Designing a minibinder against a beta-propeller repeat protein

How can a small protein hold on to a surface that mixes backbone hydrogen-bonding groups, greasy side chains and charges? Polar groups need partners to replace the water they give up, while hydrophobic ones favor being covered. That is the problem posed by this site on a PQQ-binding-like beta-propeller repeat protein from Bacteroides graminisolvens.

Target sequence: MRVYAEAVLLRNQILFGCFNGKLYQIDPASGAIREVFQTDGSKHHYHRVYNDDGTFRGDFKLYGNDLAASERQILALGSILSTPCIVNGIIYLGDSNGCFYALRLTAP

Starting binder, 91 residues: GKQKVYALIQEFGNGNFSKKELKALIPIFKKGLEEVEEEVAGEEEVEVEIALNDVDLSEEEKEILLYLFRKNGKEPKSTDDIRFRYRVSRN

The two are predicted to dock like this:
Amino acid sequence: MRVYAEAVLLRNQILFGCFNGKLYQIDPASGAIREVFQTDGSKHHYHRVYNDDGTFRGDFKLYGNDLAASERQILALGSILSTPCIVNGIIYLGDSNGCFYALRLTAP
Amino acid sequence: GKQKVYALIQEFGNGNFSKKELKALIPIFKKGLEEVEEEVAGEEEVEVEIALNDVDLSEEEKEILLYLFRKNGKEPKSTDDIRFRYRVSRN
Repeated sequence: MRVYAEAVLLRNQILFGCFNGKLYQIDPASGAIREVFQTDGSKHHYHRVYNDDGTFRGDFKLYGNDLAASERQILALGSILSTPCIVNGIIYLGDSNGCFYALRLTAP
Repeated sequence: GKQKVYALIQEFGNGNFSKKELKALIPIFKKGLEEVEEEVAGEEEVEVEIALNDVDLSEEEKEILLYLFRKNGKEPKSTDDIRFRYRVSRN
């Protein structure tokens, strides 16, 4: 799991975005980690790149030595590369695919 | 539990926005969202595309958008070329 930006706090929970296009939440009291959002690009492309355990798939090759093609495919993931911004309980973030999101997370 | 997710599906080229840029986009996003929410009231999930010129943006807000598109590799000639695509979920 690759994290390129800072984590942020919301209601005693730690939130951070990942290169894989997912937003994670850590409960610091328990140490539990859960996925709370996935970008549209990641929803479409995640399983072309990653196994269920978050490792790269064995059949996801970097096109032999074609790093530029691999970079384009990875960027299509909708990676979360910038620090989310929290305003009035709303989480704002952009993805590498150029989408902008406003999220409200609700408790069960 | 339920999540409300609002997405401006717009190809800025790269959404690696600085903290300052994200904060500048918030009021612009909200103004566009007001147009979309009126059109889709009562629906559970919908995707709506609107023209930027239909949103009552200030000249400063328009300049911010043009800057962000250009910085991120897009080259709109004016705000006439820009459309916002929203996906709104109420569940």

Every structure here, and every verdict on what a change does to binding, comes from computation rather than measurement. Each round alters the baseline, meaning the best design so far. Residues belong to the binder unless marked as the target's.

1. What follows from Gly13Met with Lys23Arg? Loop residue Gly13 grazes target Ser96 and Gly98, while Lys23, in the first helix, rests on target Cys85. Prediction: computed binding goes far down. No reliable bound arrangement emerges, and either change could be responsible.

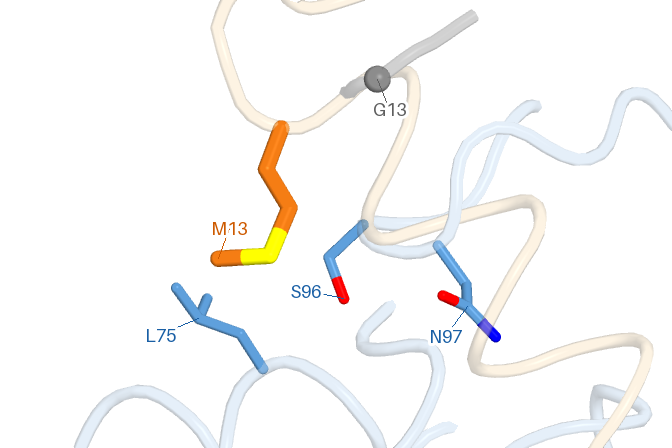
Gly13Met near target Leu75, Ser96 and Asn97, with the old residue gray, the new one orange and the target blue. The close-ups each come from a single predicted structure, whose polar contacts are dashed; only those that persist from model to model count as bonds in the text.

2. What about Asn14Ser, where the loop asparagine brushes target Asp95, Ser96 and Gly98? Prediction: affinity decreases. Serine keeps the first two light contacts but loses the third, perhaps because it is shorter.

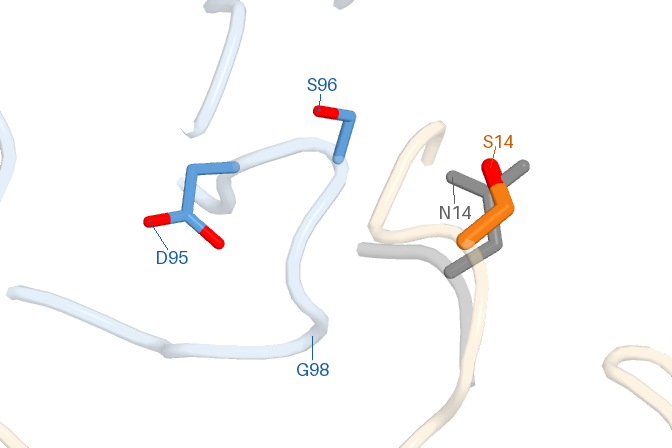
Asn14Ser beside target Asp95, Ser96 and Gly98.

3. How does the same loop take Asn16His? Asn16 lightly touches target Leu81, Ser82 and Asp95. Prediction: a large loss. The binder has no convincing placement, which such faint original contacts do not explain.

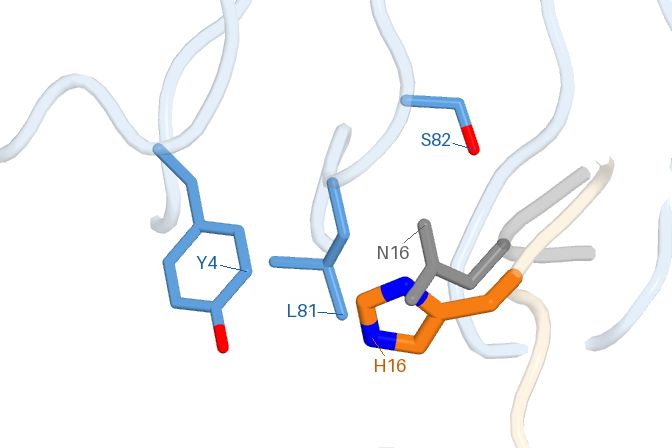
Asn16His beside target Tyr4, Leu81 and Ser82.

4. What if Phe29Tyr comes with Arg87Lys? Helical Phe29 lies against target Phe100 and Ala102, and Arg87, in the third strand, forms a salt bridge with target Asp40. Prediction: strongly deleterious. The docking becomes uncertain. A hydroxyl may be costly to bury, or lysine may replace arginine poorly.

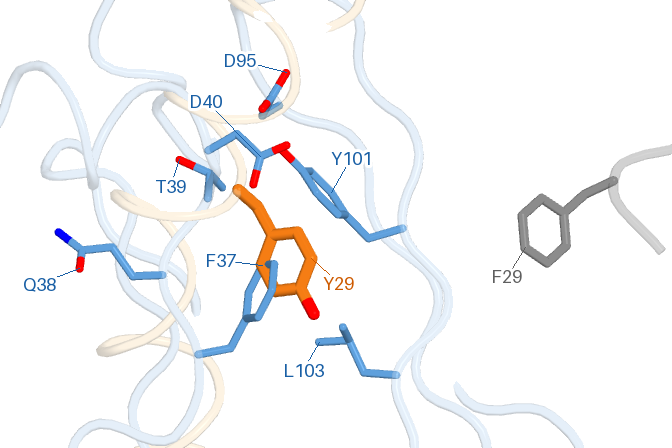
Phe29Tyr, with target residues including Tyr101 and Leu103.

5. What does the charge reversal Lys23Glu do where the helix meets target Cys85? Prediction: affinity decreases sharply. No dependable complex is found. Glutamate may lack the hydrocarbon length for this contact, or its charge may be unsuitable.

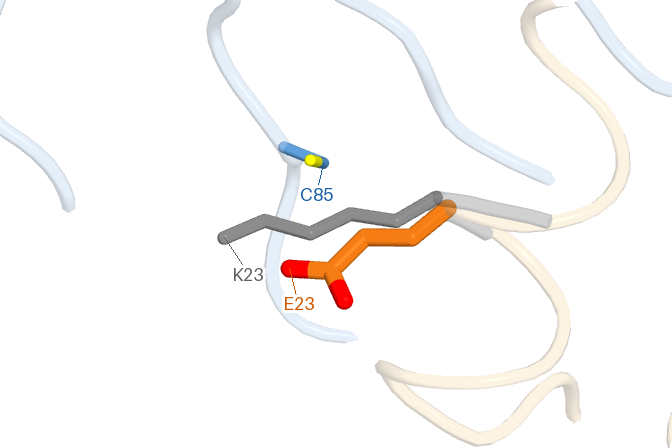
Lys23Glu next to target Cys85.

6. How do Tyr6Gln and Leu22Val fare? Tyr6, in the first strand, pairs its backbone with target Ala102; helical Leu22 nestles against target Cys85, Leu93 and Phe100. Prediction: a large loss. The new contacts are unresolved. Valine's shorter reach and glutamine's weaker preference for strands are both plausible causes.

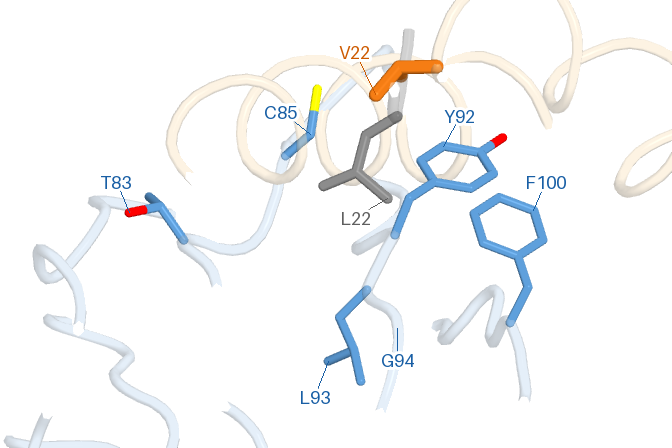
Leu22Val among target Cys85, Leu93 and Phe100.

7. And Lys4Gln with Ile9Leu, both in the first strand? Lys4 pairs its backbone with target Arg104, their like charges close together, and Ile9 touches target Cys99. Prediction: computed binding goes down steeply. The binder cannot be placed reliably, so any relief of repulsion is apparently outweighed.

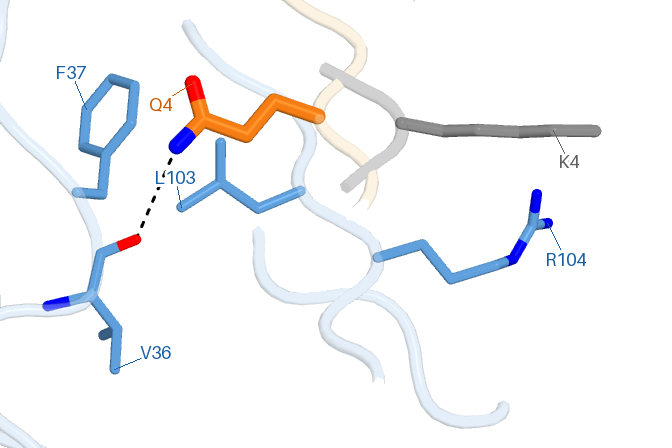
Lys4Gln near target Val36, Phe37, Leu103 and Arg104.

8. What comes of Asn14Leu with Gly15Asn? Asn14 skims target Asp95, Ser96 and Gly98, and its loop neighbor Gly15 shares a backbone hydrogen bond with that aspartate. Prediction: strongly deleterious. No trustworthy structure is available to separate the two effects.

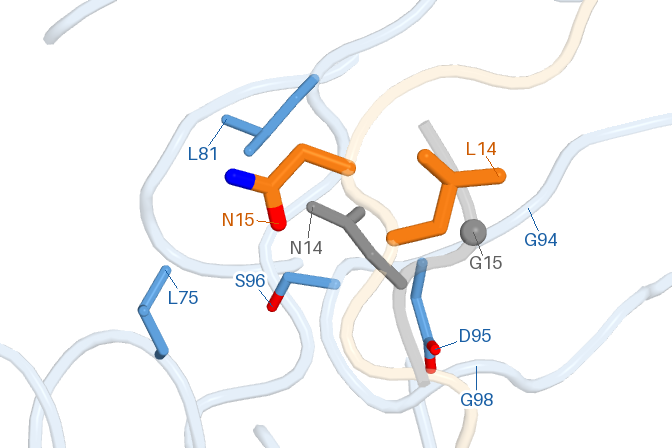
Asn14Leu and Gly15Asn near target Gly94, Asp95, Ser96 and Gly98.

9. Does Asn91Gln matter, at the end of the third strand, where asparagine has no steady target contact? Prediction: affinity increases. Gln91 lies against target Phe37 and Lys43 and hydrogen-bonds to the backbone of target Gln38, while Asn16 settles onto target Leu81. The extra methylene probably supplies the reach. This variant becomes the baseline.

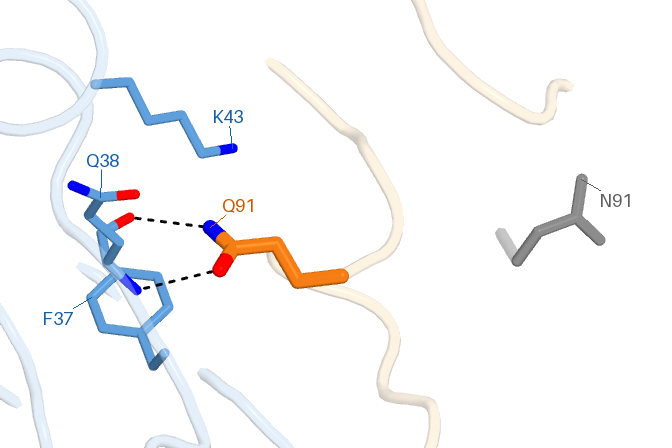
Asn91Gln with target Phe37, Gln38 and Lys43.

10. What happens with Gln10Leu and Gly15Leu? Gln10, in the first strand, grazes target Asn97, Gly98 and Cys99; Gly15 has its backbone bond to target Asp95. Prediction: computed binding goes up. Leu10 pairs its backbone with target Phe100, and Leu15 covers target Gly94, Gly98 and Cys99. The binder shifts: Gln3 and Lys4 gain hydrogen bonds to target Thr106, while Lys2, Gln3 and Tyr6 lose theirs to target Thr106, Val36 and Ala102, respectively. In effect, the strand pairing slides by two residues. Added hydrophobic packing may favor this register, though neither leucine alone can be credited. Both are kept.

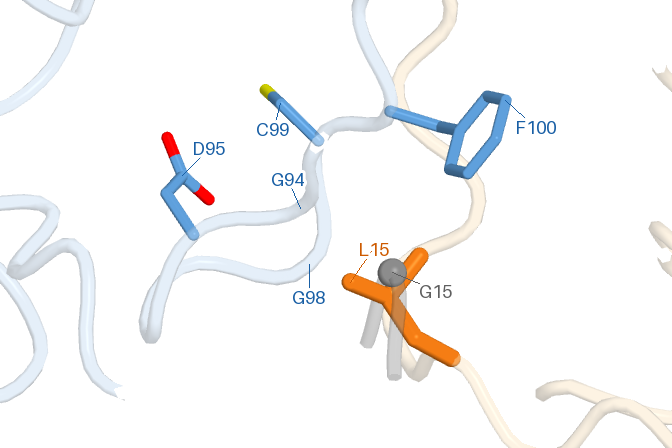
Gly15Leu with target Gly94, Asp95, Gly98, Cys99 and Phe100.

11. What of Leu33Asp with Arg87His? Helical Leu33 contacts target Ile90 and Ala102. Arg87 lies along target Phe37 and Lys43, bonds to the backbone of target Gln38 and pairs with target Asp40. Prediction: a large loss. No clear binding mode remains. Placing a charge in a hydrophobic patch could account for this, as could losing arginine's reach and charge.

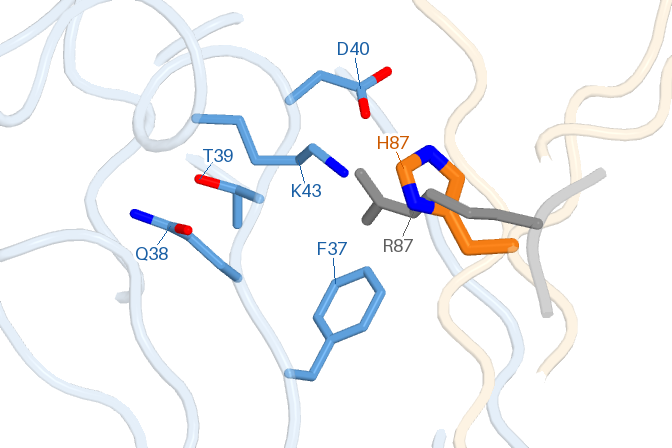
Arg87His near target Phe37, Gln38, Asp40 and Lys43.

12. How does Arg85Gln fare, given that this third-strand arginine also forms a salt bridge with target Asp40? Prediction: roughly neutral. Gln85 makes no lasting contact, but Glu47 also ceases to sit near the like charge of target Asp40, so the effects may cancel. The baseline keeps arginine.

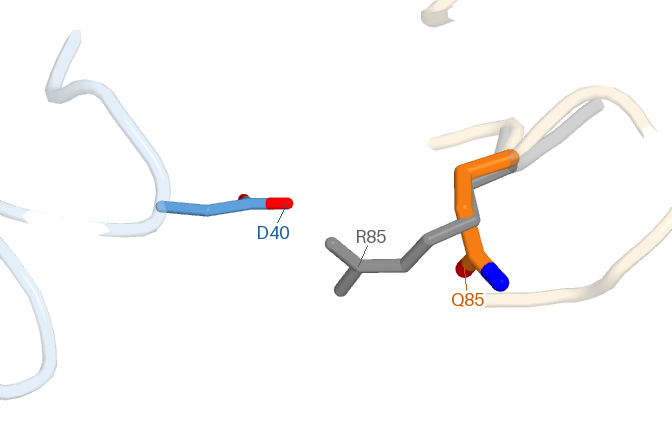
Arg85Gln with target Asp40.

13. What do Ala7Trp and Leu8Phe do to the first strand? Ala7 touches target Phe37, and Leu8 pairs its backbone with target Ala102. Prediction: affinity decreases greatly. Trp7 meets target Asp40 and Tyr101, Phe8 pairs with and leans on target Phe100, and Tyr6 returns to target Ala102. Gln3 and Lys4 lose their bonds to target Thr106. The added bulk seems to push the strand back to its earlier register.

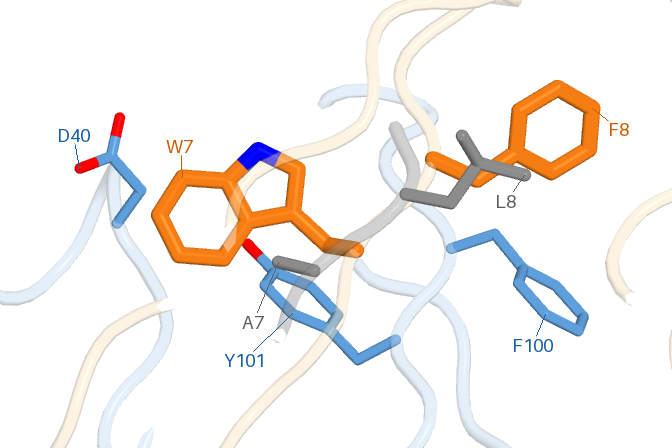
Ala7Trp and Leu8Phe with target Asp40, Phe100 and Tyr101.

14. Where do Gln3Ser and Arg85Asn lead? Gln3, in the first strand, hydrogen-bonds to the backbone of target Thr106, and Arg85 pairs with target Asp40. Prediction: strongly deleterious. The complex is poorly defined. Since Arg85 was replaceable in round 12, suspicion falls on the short serine, although asparagine need not behave like glutamine.

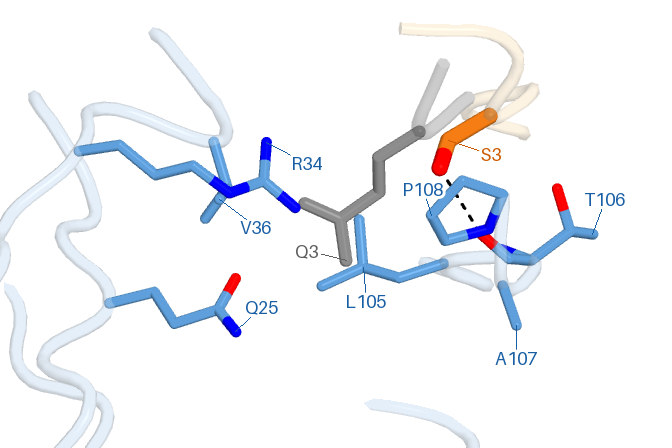
Gln3Ser near target Arg34, Leu105, Thr106 and Pro108.

15. What does Ala7Leu do alone, where alanine sits against target Phe37? Prediction: computed binding goes far down. Leu7 instead contacts target Cys99 and Tyr101, the earlier register returns, and the bonds from Gln3 and Lys4 to target Thr106 vanish. Together with the tryptophan variant, this suggests that the newer register has little room at position 7.

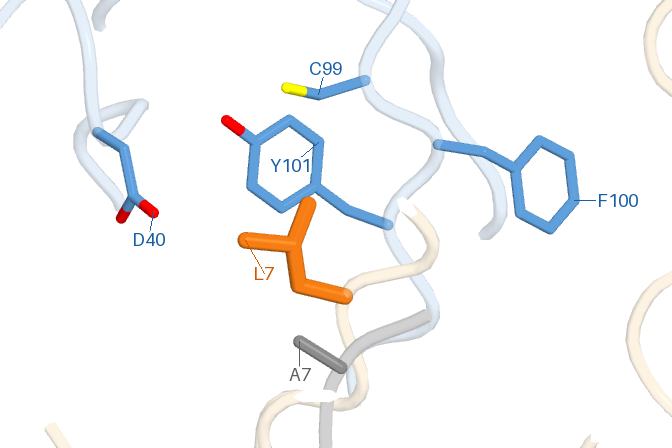
Ala7Leu with target Asp40, Cys99, Phe100 and Tyr101.

16. How about Lys2Leu with Glu11Lys? Lys2, in the opening loop, brushes target Thr106 and Ala107; Glu11, in the first strand, rests on target Cys99. Prediction: a large loss. Leu2 finds target Phe37, Lys11 only grazes target Gly98, and the strand again slips back, giving up its bonds to target Thr106. Either change might favor that slip.

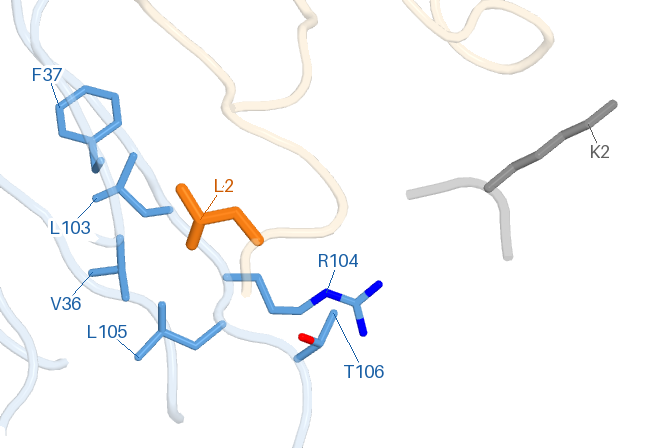
Lys2Leu near target Val36, Phe37, Leu105 and Thr106.

17. What results from Glu11Gly with Val48Gly? Glu11 contacts target Cys99, whereas Val48, in the second strand, has no steady partner on the target. Prediction: a gain. Gly11 lightly touches target Gly98 and Cys99, and Gly48 still has no partner. Glu34 loses a salt bridge with target Arg104, and Glu47 is no longer close to target Asp40. Reduced repulsion may help, but the contacts do not clearly explain the result. Both changes are kept.

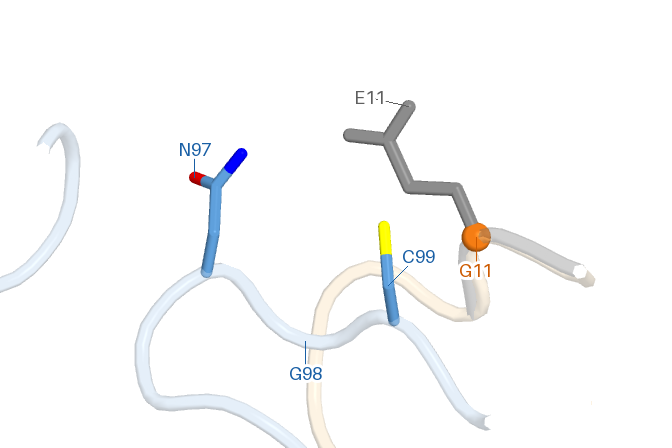
Glu11Gly beside target Asn97, Gly98 and Cys99.

The best design is that of round 17. It carries Gln10Leu, Glu11Gly, Gly15Leu, Val48Gly and Asn91Gln, has a confidently modelled interface, and is predicted to bind far better than the starting design.

Final sequence: GKQKVYALILGFGNLNFSKKELKALIPIFKKGLEEVEEEVAGEEEVEGEIALNDVDLSEEEKEILLYLFRKNGKEPKSTDDIRFRYRVSRQ

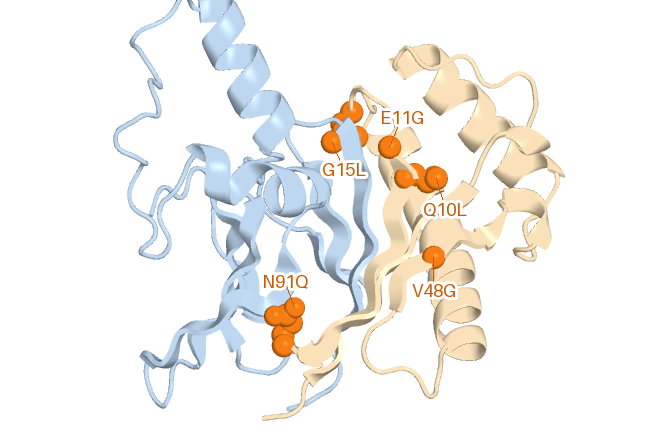
The final complex, with the target pale blue, the binder pale orange and the changed side chains as orange spheres.

So what does this target want? The predictions favor a strand whose backbone at positions 4, 6, 8, 10 and 12 pairs with target Thr106, Arg104, Ala102, Phe100 and Gly98. That register goes with glutamine at 3, a small alanine at 7 and leucines at 10 and 15. They also favor a hydrophobic helix face, with Leu22, Leu25, Ile26, Phe29 and Leu33 covering target Val87, Ile90, Tyr92, Phe100 and Ala102.

Around this core, the models place long polar side chains: Arg87 at target Asp40, Glu37 at target Arg104, Glu47 at target Lys43, and Gln91, which ends up by target Arg34 and Val36. The Arg85 salt bridge appears optional. The predictions argue against bulk at 7, serine at 14, histidine at 16 and glutamate at 23. Shortening the helix's hydrophobic side chains or making them more polar also looks risky, though that evidence comes only from paired changes.